The target is an adenosine deaminase domain-containing protein from Euteleostomi.

Target sequence: MDHEVGLFCRELPKVELHAHLNGSVSYQTIEKLIRRKPHLNIEHSMTAIGKGQRRTLEECFQVFKVIHQLVDTEEDILMVATDVIREFAEDGVKYLELRSTPREEKNTGLTKKRYVETIIKAIQQCKNEGVDIDVRFLVAIDRRNGPEAAMETVKLAEEFLLSSDGLVVGLDLSGDPKVGHGKDLLPALQRGRNSGLKLSLHLSEVPSQLEESDLLLNLPPDRIGHGTFLHPEMGGSQSLVDKKRRHDNFSKSSP

Starting minibinder sequence: RRRPFLVIERPPFFDYKPSKYILFDSEGRSVTFYALPDDFRIEQDRRGNLYVVFNDGTILRVSN

Predicted starting complex, target first:
């Protein structure tokens, strides 16, 4: 019974949009990294989670911190991205949009450009090895780093729009929704849109940001994640709901 | 080759918030719902109709 239900879910073709690279790392991959880095003395018991269990927001941040400590070289990024892509393919995902914020580590020589290049390499290697999945990459803007960093990230993504053979397709805006205001990011987002990068935005993640959601919908974005707080009963307005619905109908497309 | 498929839109951070799911049937009809990954299953009857069955017993149909 349970075995047969699981097989049907795996056989159903899936499209995964805005999957966070670091949020998709399996426990098995975390264990591999820890075994290779015994000098870090990382306790990772909280990264193991039983079926049906959920993490609180604080627990998610702790897991993210563990992964951030473990993944600091190009070799680590290659392993993580490769494992993530293969695991999605095994689950029946046929189209995958990965997102990640480019990162540097001076101690290992990792640059933001090399970060993106390594993810592209992982995608290309999986393709060459016959893994049955179509993968694209969104370069993520972290709101916490401010508008100047956002512009730098957009310029980096522009370099890869043409040079990645179509694998880098766009930008993602996320991060702590309580930090900054989306209007300060408009110049960077407008530049990305004008360059031909797709915009994937996560709007209205907190009730206090409804004004920001209205501004960003005017760009417009190519895809919108969530929108839970746009509804009037959650502090939004029917006008915001109607604007999102028109956007969803316009930008709905098959992968 | 018209197979049903599932579109999954992940939340911005982790799986602690519901993902948005869009289930398409072989005729292009769809149903949209928000759920945590383990809170539902997808079932198909003998006629090929698709259903989303939640753990609390709620059922959504992919229909007209």

None of these binders has been made or tested; all structures and binding effects are predictions.

What does R10->Y do to the binding of the binder? It is predicted to impair binding. The binder's loop residue R10 forms a salt bridge with target E16. Tyrosine replaces this with a hydrogen bond, adds contact with target H18 and keeps the backbone bond to target L17. The bulky ring may fit poorly here, though the contacts do not settle the cause.

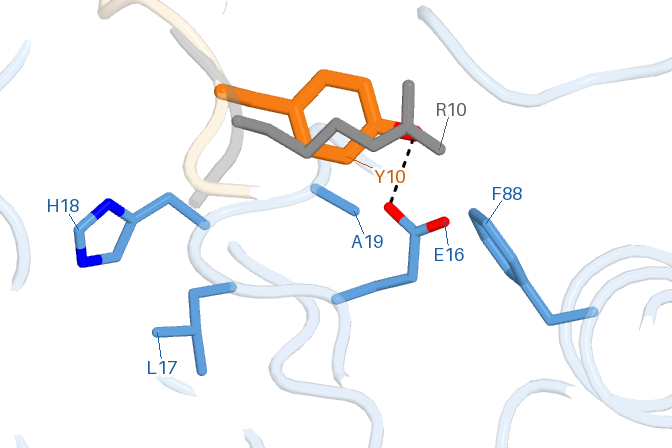
R10->Y near target E16, L17 and H18, with the old side chain gray, the new one orange and target residues blue. The close-ups each come from a single predicted structure, whose polar contacts are dashed; the description keeps to bonds found in a majority of the models.

Does the Y16->L + L23->W mutant gain or lose affinity for the target? It loses predicted affinity. In the binder's loop, leucine 16 keeps tyrosine's contact with target L57 but trades C60 for R55 and T56. Tryptophan 23, on the second strand, leans more fully against target L12. The binder shifts, and either substitution could be responsible.

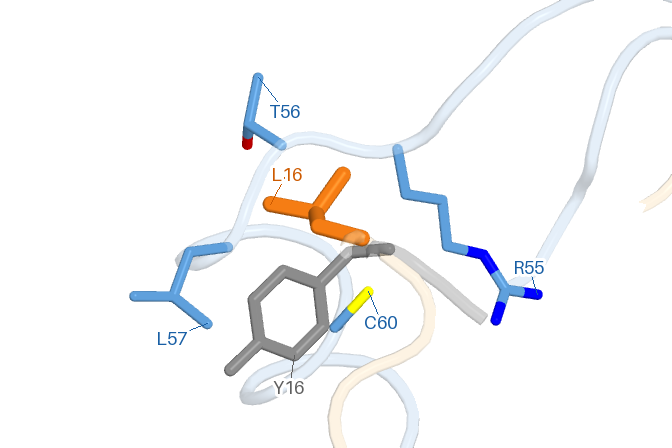
Y16->L beside target R55, T56, L57 and C60.

Can you tell me whether L36->I + E43->D improves or worsens binding? Neither; it looks about neutral in the prediction. Isoleucine rests against target R54 as leucine did, while the shorter acid at binder position 43 meets target V5 instead of grazing F8. Both substitutions preserve the side chain's character, which may explain the tolerance.

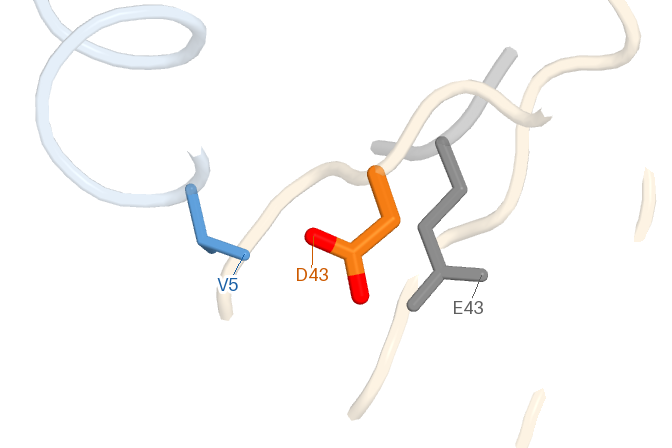
E43->D beside target V5.

What does R3->G + F5->M + E9->P do to binding? It severely impairs predicted binding, leaving no reliable placement on the target. In the parent sequence, R3 and F5 lie against target P13, and E9 against target L17 and H18. Proline lacks a backbone NH and could distort the binder's first strand, which pairs with a target strand, but the other substitutions may also contribute.

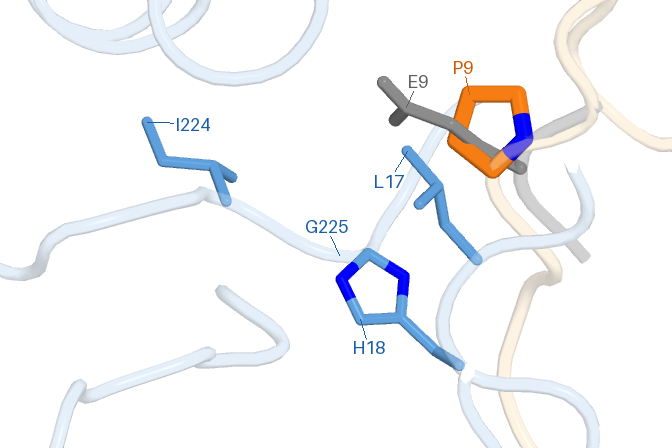
E9->P near target L17 and H18.

Does the I8->V + E9->K mutant gain or lose affinity? Its computed affinity falls. On the binder's first strand, valine keeps the backbone bonds to target V15 and L17 but no longer reaches target K14, and lysine loses glutamate's contact with target H18. A shorter side chain and a reversed charge arrive together, so their effects cannot be separated.

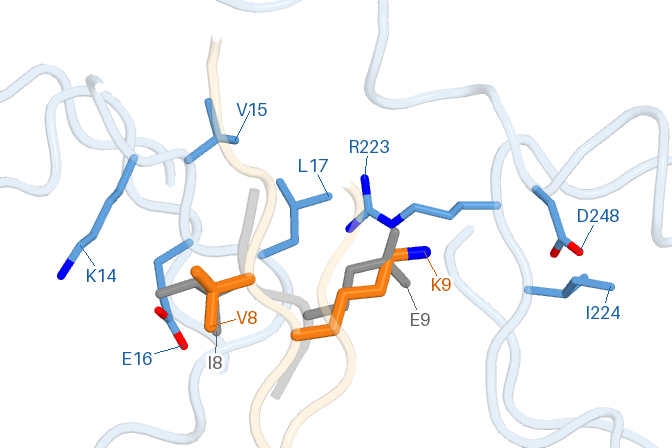
I8->V + E9->K along target K14, V15, E16 and L17.

Can you tell me whether R10->A improves or worsens binding? Neither; predicted binding is about the same. Alanine gives up the salt bridge to target E16 but retains the backbone bond to target L17. The bridge therefore seems dispensable in this parent sequence, suggesting that tyrosine's earlier cost came from its ring rather than the missing charge.

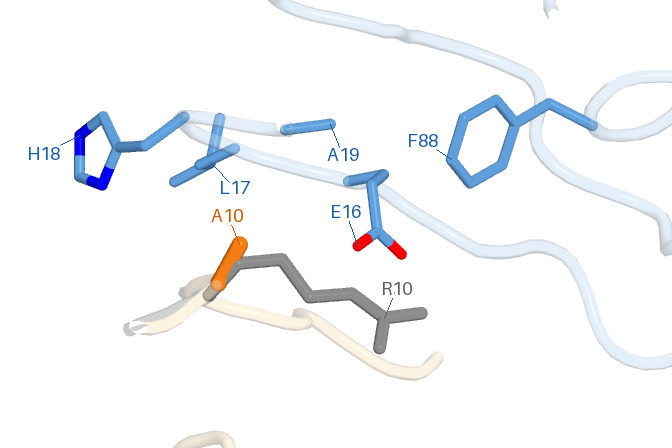
R10->A near target E16, L17 and A19.

What does L6->S + P12->S + F14->H do to binding? It greatly weakens modelled binding, and no dependable pose emerges. In the parent sequence, L6 touches target L12, P12 meets target R99, H202 and E205, and F14 sits against target G23, C60 and F64. Making all three polar plausibly removes too much nonpolar contact.

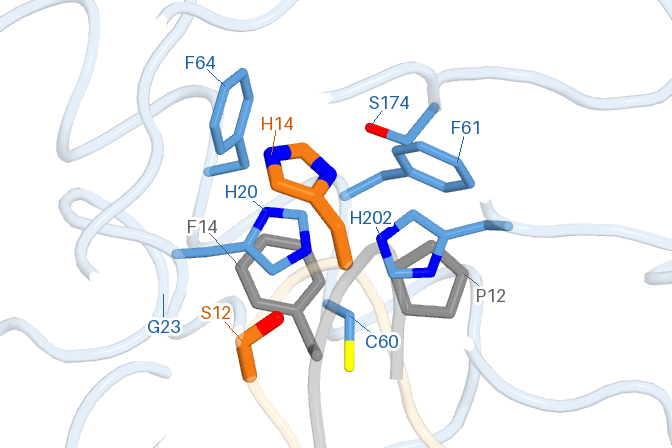
P12->S + F14->H laid onto the parent sequence's pose, near target H20, G23, C60, F64 and H202.

Does the I8->Y mutant gain or lose affinity? It is expected to lose affinity. Tyrosine preserves isoleucine's strand pairing and adds a hydrogen bond to target E16. However, the pose shifts, and binder P12 loses its bond to target R99. Accommodating the ring may cost more than the new bond returns.

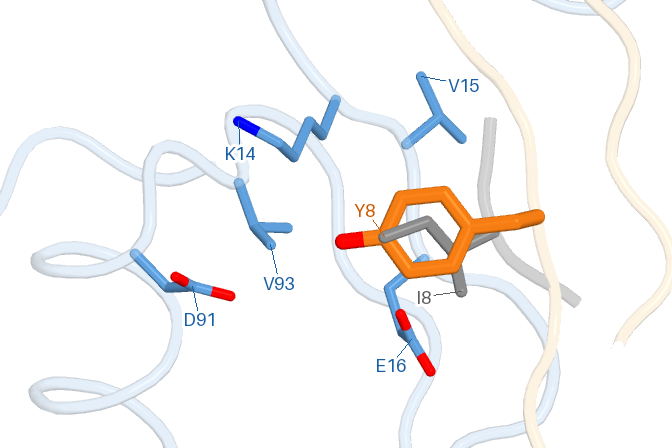
I8->Y beside target K14, E16 and D91.

Can you tell me whether I8->R + P12->L improves or worsens binding? It improves predicted binding, and this mutant becomes the parent sequence. Arginine keeps the strand pairing and forms salt bridges with target E16 and D91, an acidic pair well suited to a long, positive side chain. Leucine 12 gives up proline's contacts and only brushes target H20, G23 and R99. The salt bridges are an appealing explanation, but neither substitution is tested alone.

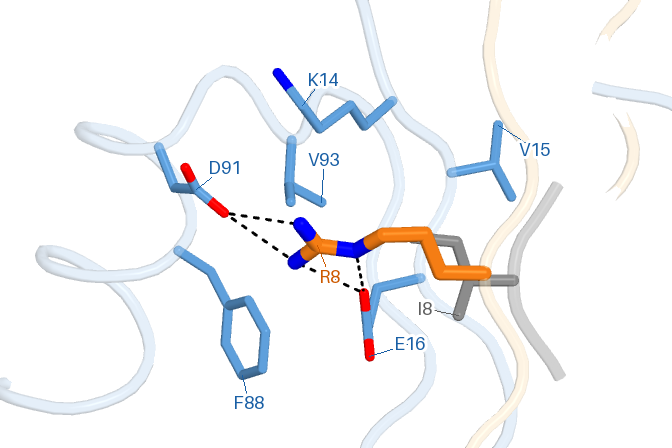
I8->R beside target K14, E16 and D91.

What does I22->T do to binding? It enhances computed binding and joins the parent sequence. Neither side chain, on the binder's second strand, makes lasting contact with the target. The pose shifts, with binder E9 gaining a hydrogen bond to target H18 and binder Q44 a backbone bond to target F8. Any benefit appears indirect, and the contacts do not reveal how it arises.

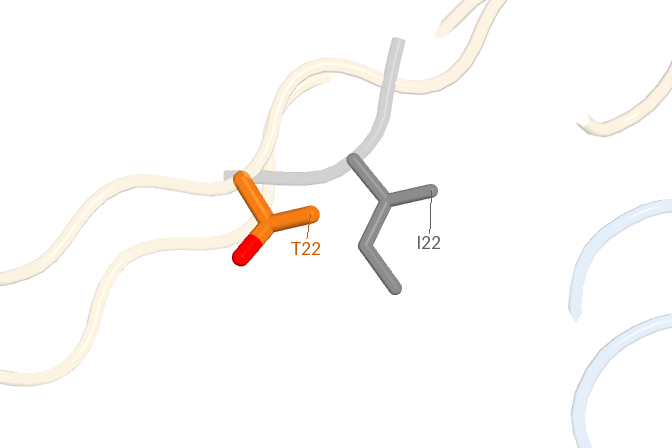
I22->T, with no target residue close enough to be drawn.

Does the R8->I + E9->R + D15->N mutant gain or lose affinity? It loses a great deal of predicted affinity. Isoleucine removes the salt bridges to target E16 and D91. Arginine 9 loses the hydrogen bond to target H18 and brings positive charge near target R223. In the binder's loop, asparagine 15 gives up a salt bridge to target R55. Each plausibly worsens the charge match, though their shares are unknown.

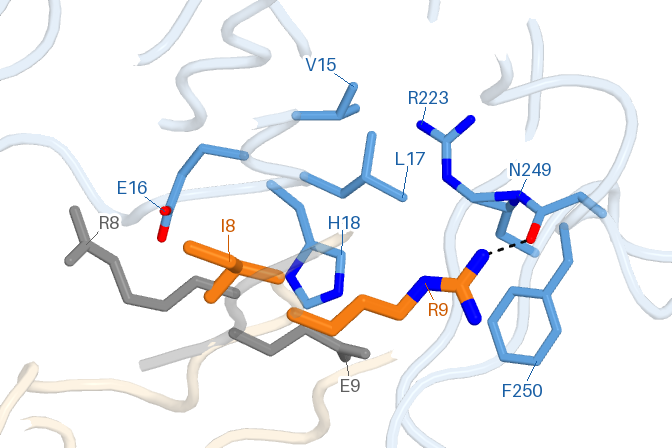
R8->I + E9->R near target E16, H18 and R223.

Can you tell me whether L6->F + R8->Y + Y34->R improves or worsens binding? It sharply worsens modelled binding. Phenylalanine 6 adds contact with target L12, while binder position 34 makes no lasting target contact before or after. Tyrosine 8 hydrogen-bonds to target D91 but loses arginine's salt bridges and the backbone bond to target L17. Weakened strand pairing is a plausible cause, although the other substitutions cannot be excluded.

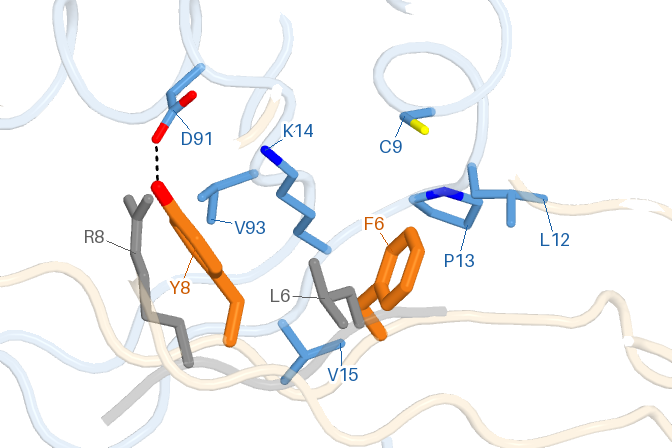
L6->F + R8->Y near target L12, K14, D91 and V93.

What does R10->G + P18->F + R41->W do to binding? It badly impairs predicted binding, with no trustworthy pose remaining. In the parent sequence, R10 engages target E16 and F88, while P18 and R41 only skim target R54 and C9, respectively. Since alanine was tolerated earlier at position 10, the lost salt bridge alone is an unlikely explanation. Glycine's flexibility or the new aromatic bulk may be disruptive.

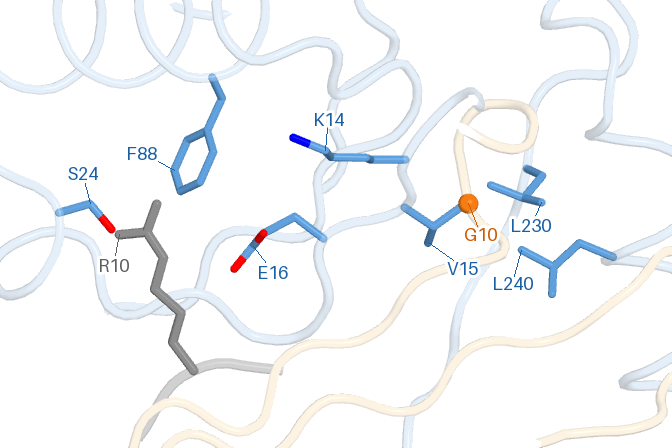
R10->G laid onto the parent sequence's pose, near target E16 and F88.

Does the F5->Y + Y16->I + T58->R mutant gain or lose affinity? It gains predicted affinity and becomes the parent sequence. Tyrosine 5 covers target P13 and V15 as phenylalanine did. Isoleucine 16 keeps nonpolar contact with target L57 and C60 but leaves T56, and binder position 58 still makes no lasting target contact. Elsewhere, binder R3 gains a hydrogen bond to the backbone of target E11, and binder L50 meets target F8. These changes do not single out a cause.

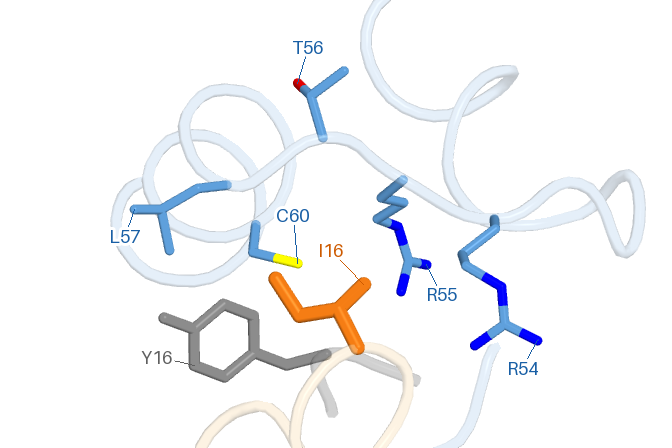
Y16->I near target T56, L57 and C60.

Can you tell me whether V7->A improves or worsens binding? It worsens computed binding by a large margin. Valine, in the binder's first strand, lies against target V15 and L17, whereas alanine reaches only V15. Binder R8 also loses its salt bridge to target D91. Valine's branched side chain probably both fills this nonpolar spot and steadies the strand.

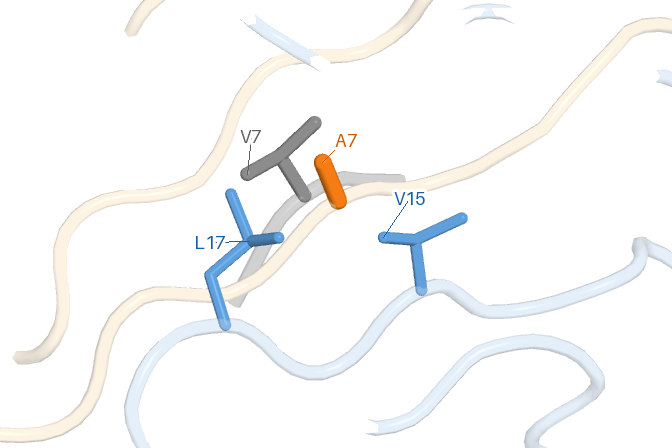
V7->A beside target V15 and L17.

What does L6->I do to binding? It leaves predicted binding essentially unchanged, so the parent sequence keeps leucine. Isoleucine preserves the backbone bonds to target P13 and V15 and adds contact with target K14. This position seems to work mainly through its backbone, which either residue supplies.

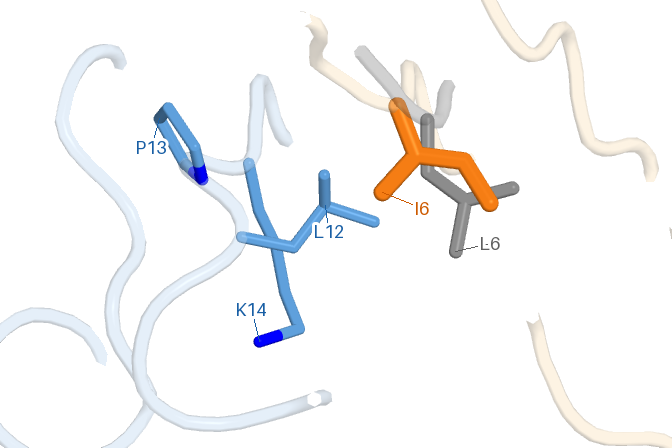
L6->I beside target L12, P13 and K14.

The best design overall carries F5->Y + I8->R + P12->L + Y16->I + I22->T + T58->R. It is predicted to bind far better than the starting binder, with a confidently modelled interface.

Final sequence: RRRPYLVRERPLFFDIKPSKYTLFDSEGRSVTFYALPDDFRIEQDRRGNLYVVFNDGRILRVSN

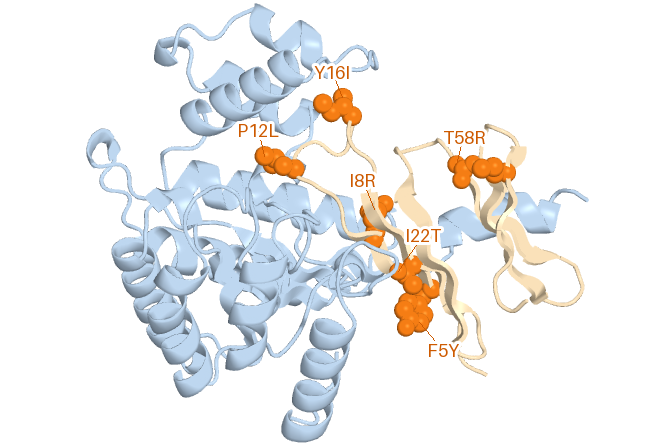
The final complex, with the target pale blue, the binder pale orange and side chains that differ from the start as orange spheres.

For this target, the predictions favor a binder strand whose positions 6 and 8 pair through their backbones with target P13, V15 and L17. The clearest side-chain preference is valine at binder position 7, against target V15 and L17. The best design also has an aromatic ring at 5 over target P13, arginine at 8 reaching target E16 and D91, and glutamate at 9 bonding to target H18, though these preferences rest largely on combined substitutions. Position 6 accepts leucine or isoleucine, and position 10 tolerated alanine in the starting binder.

Beyond the strand, the favored design places nonpolar binder residues L12, F13 and I16 against the patch formed by target L57, C60, F61 and F64, with binder D15 paired to target R55. Binder Q44 and L50 cover target F8, and threonine is preferred to isoleucine at binder position 22, away from the interface.

The predictions argue against shrinking binder position 7 to alanine or putting tyrosine at 8 or 10. More tentatively, since these substitutions came in combinations, they disfavor proline or positive charge at 9, glycine at 10, and making positions 6, 12 and 14 polar together.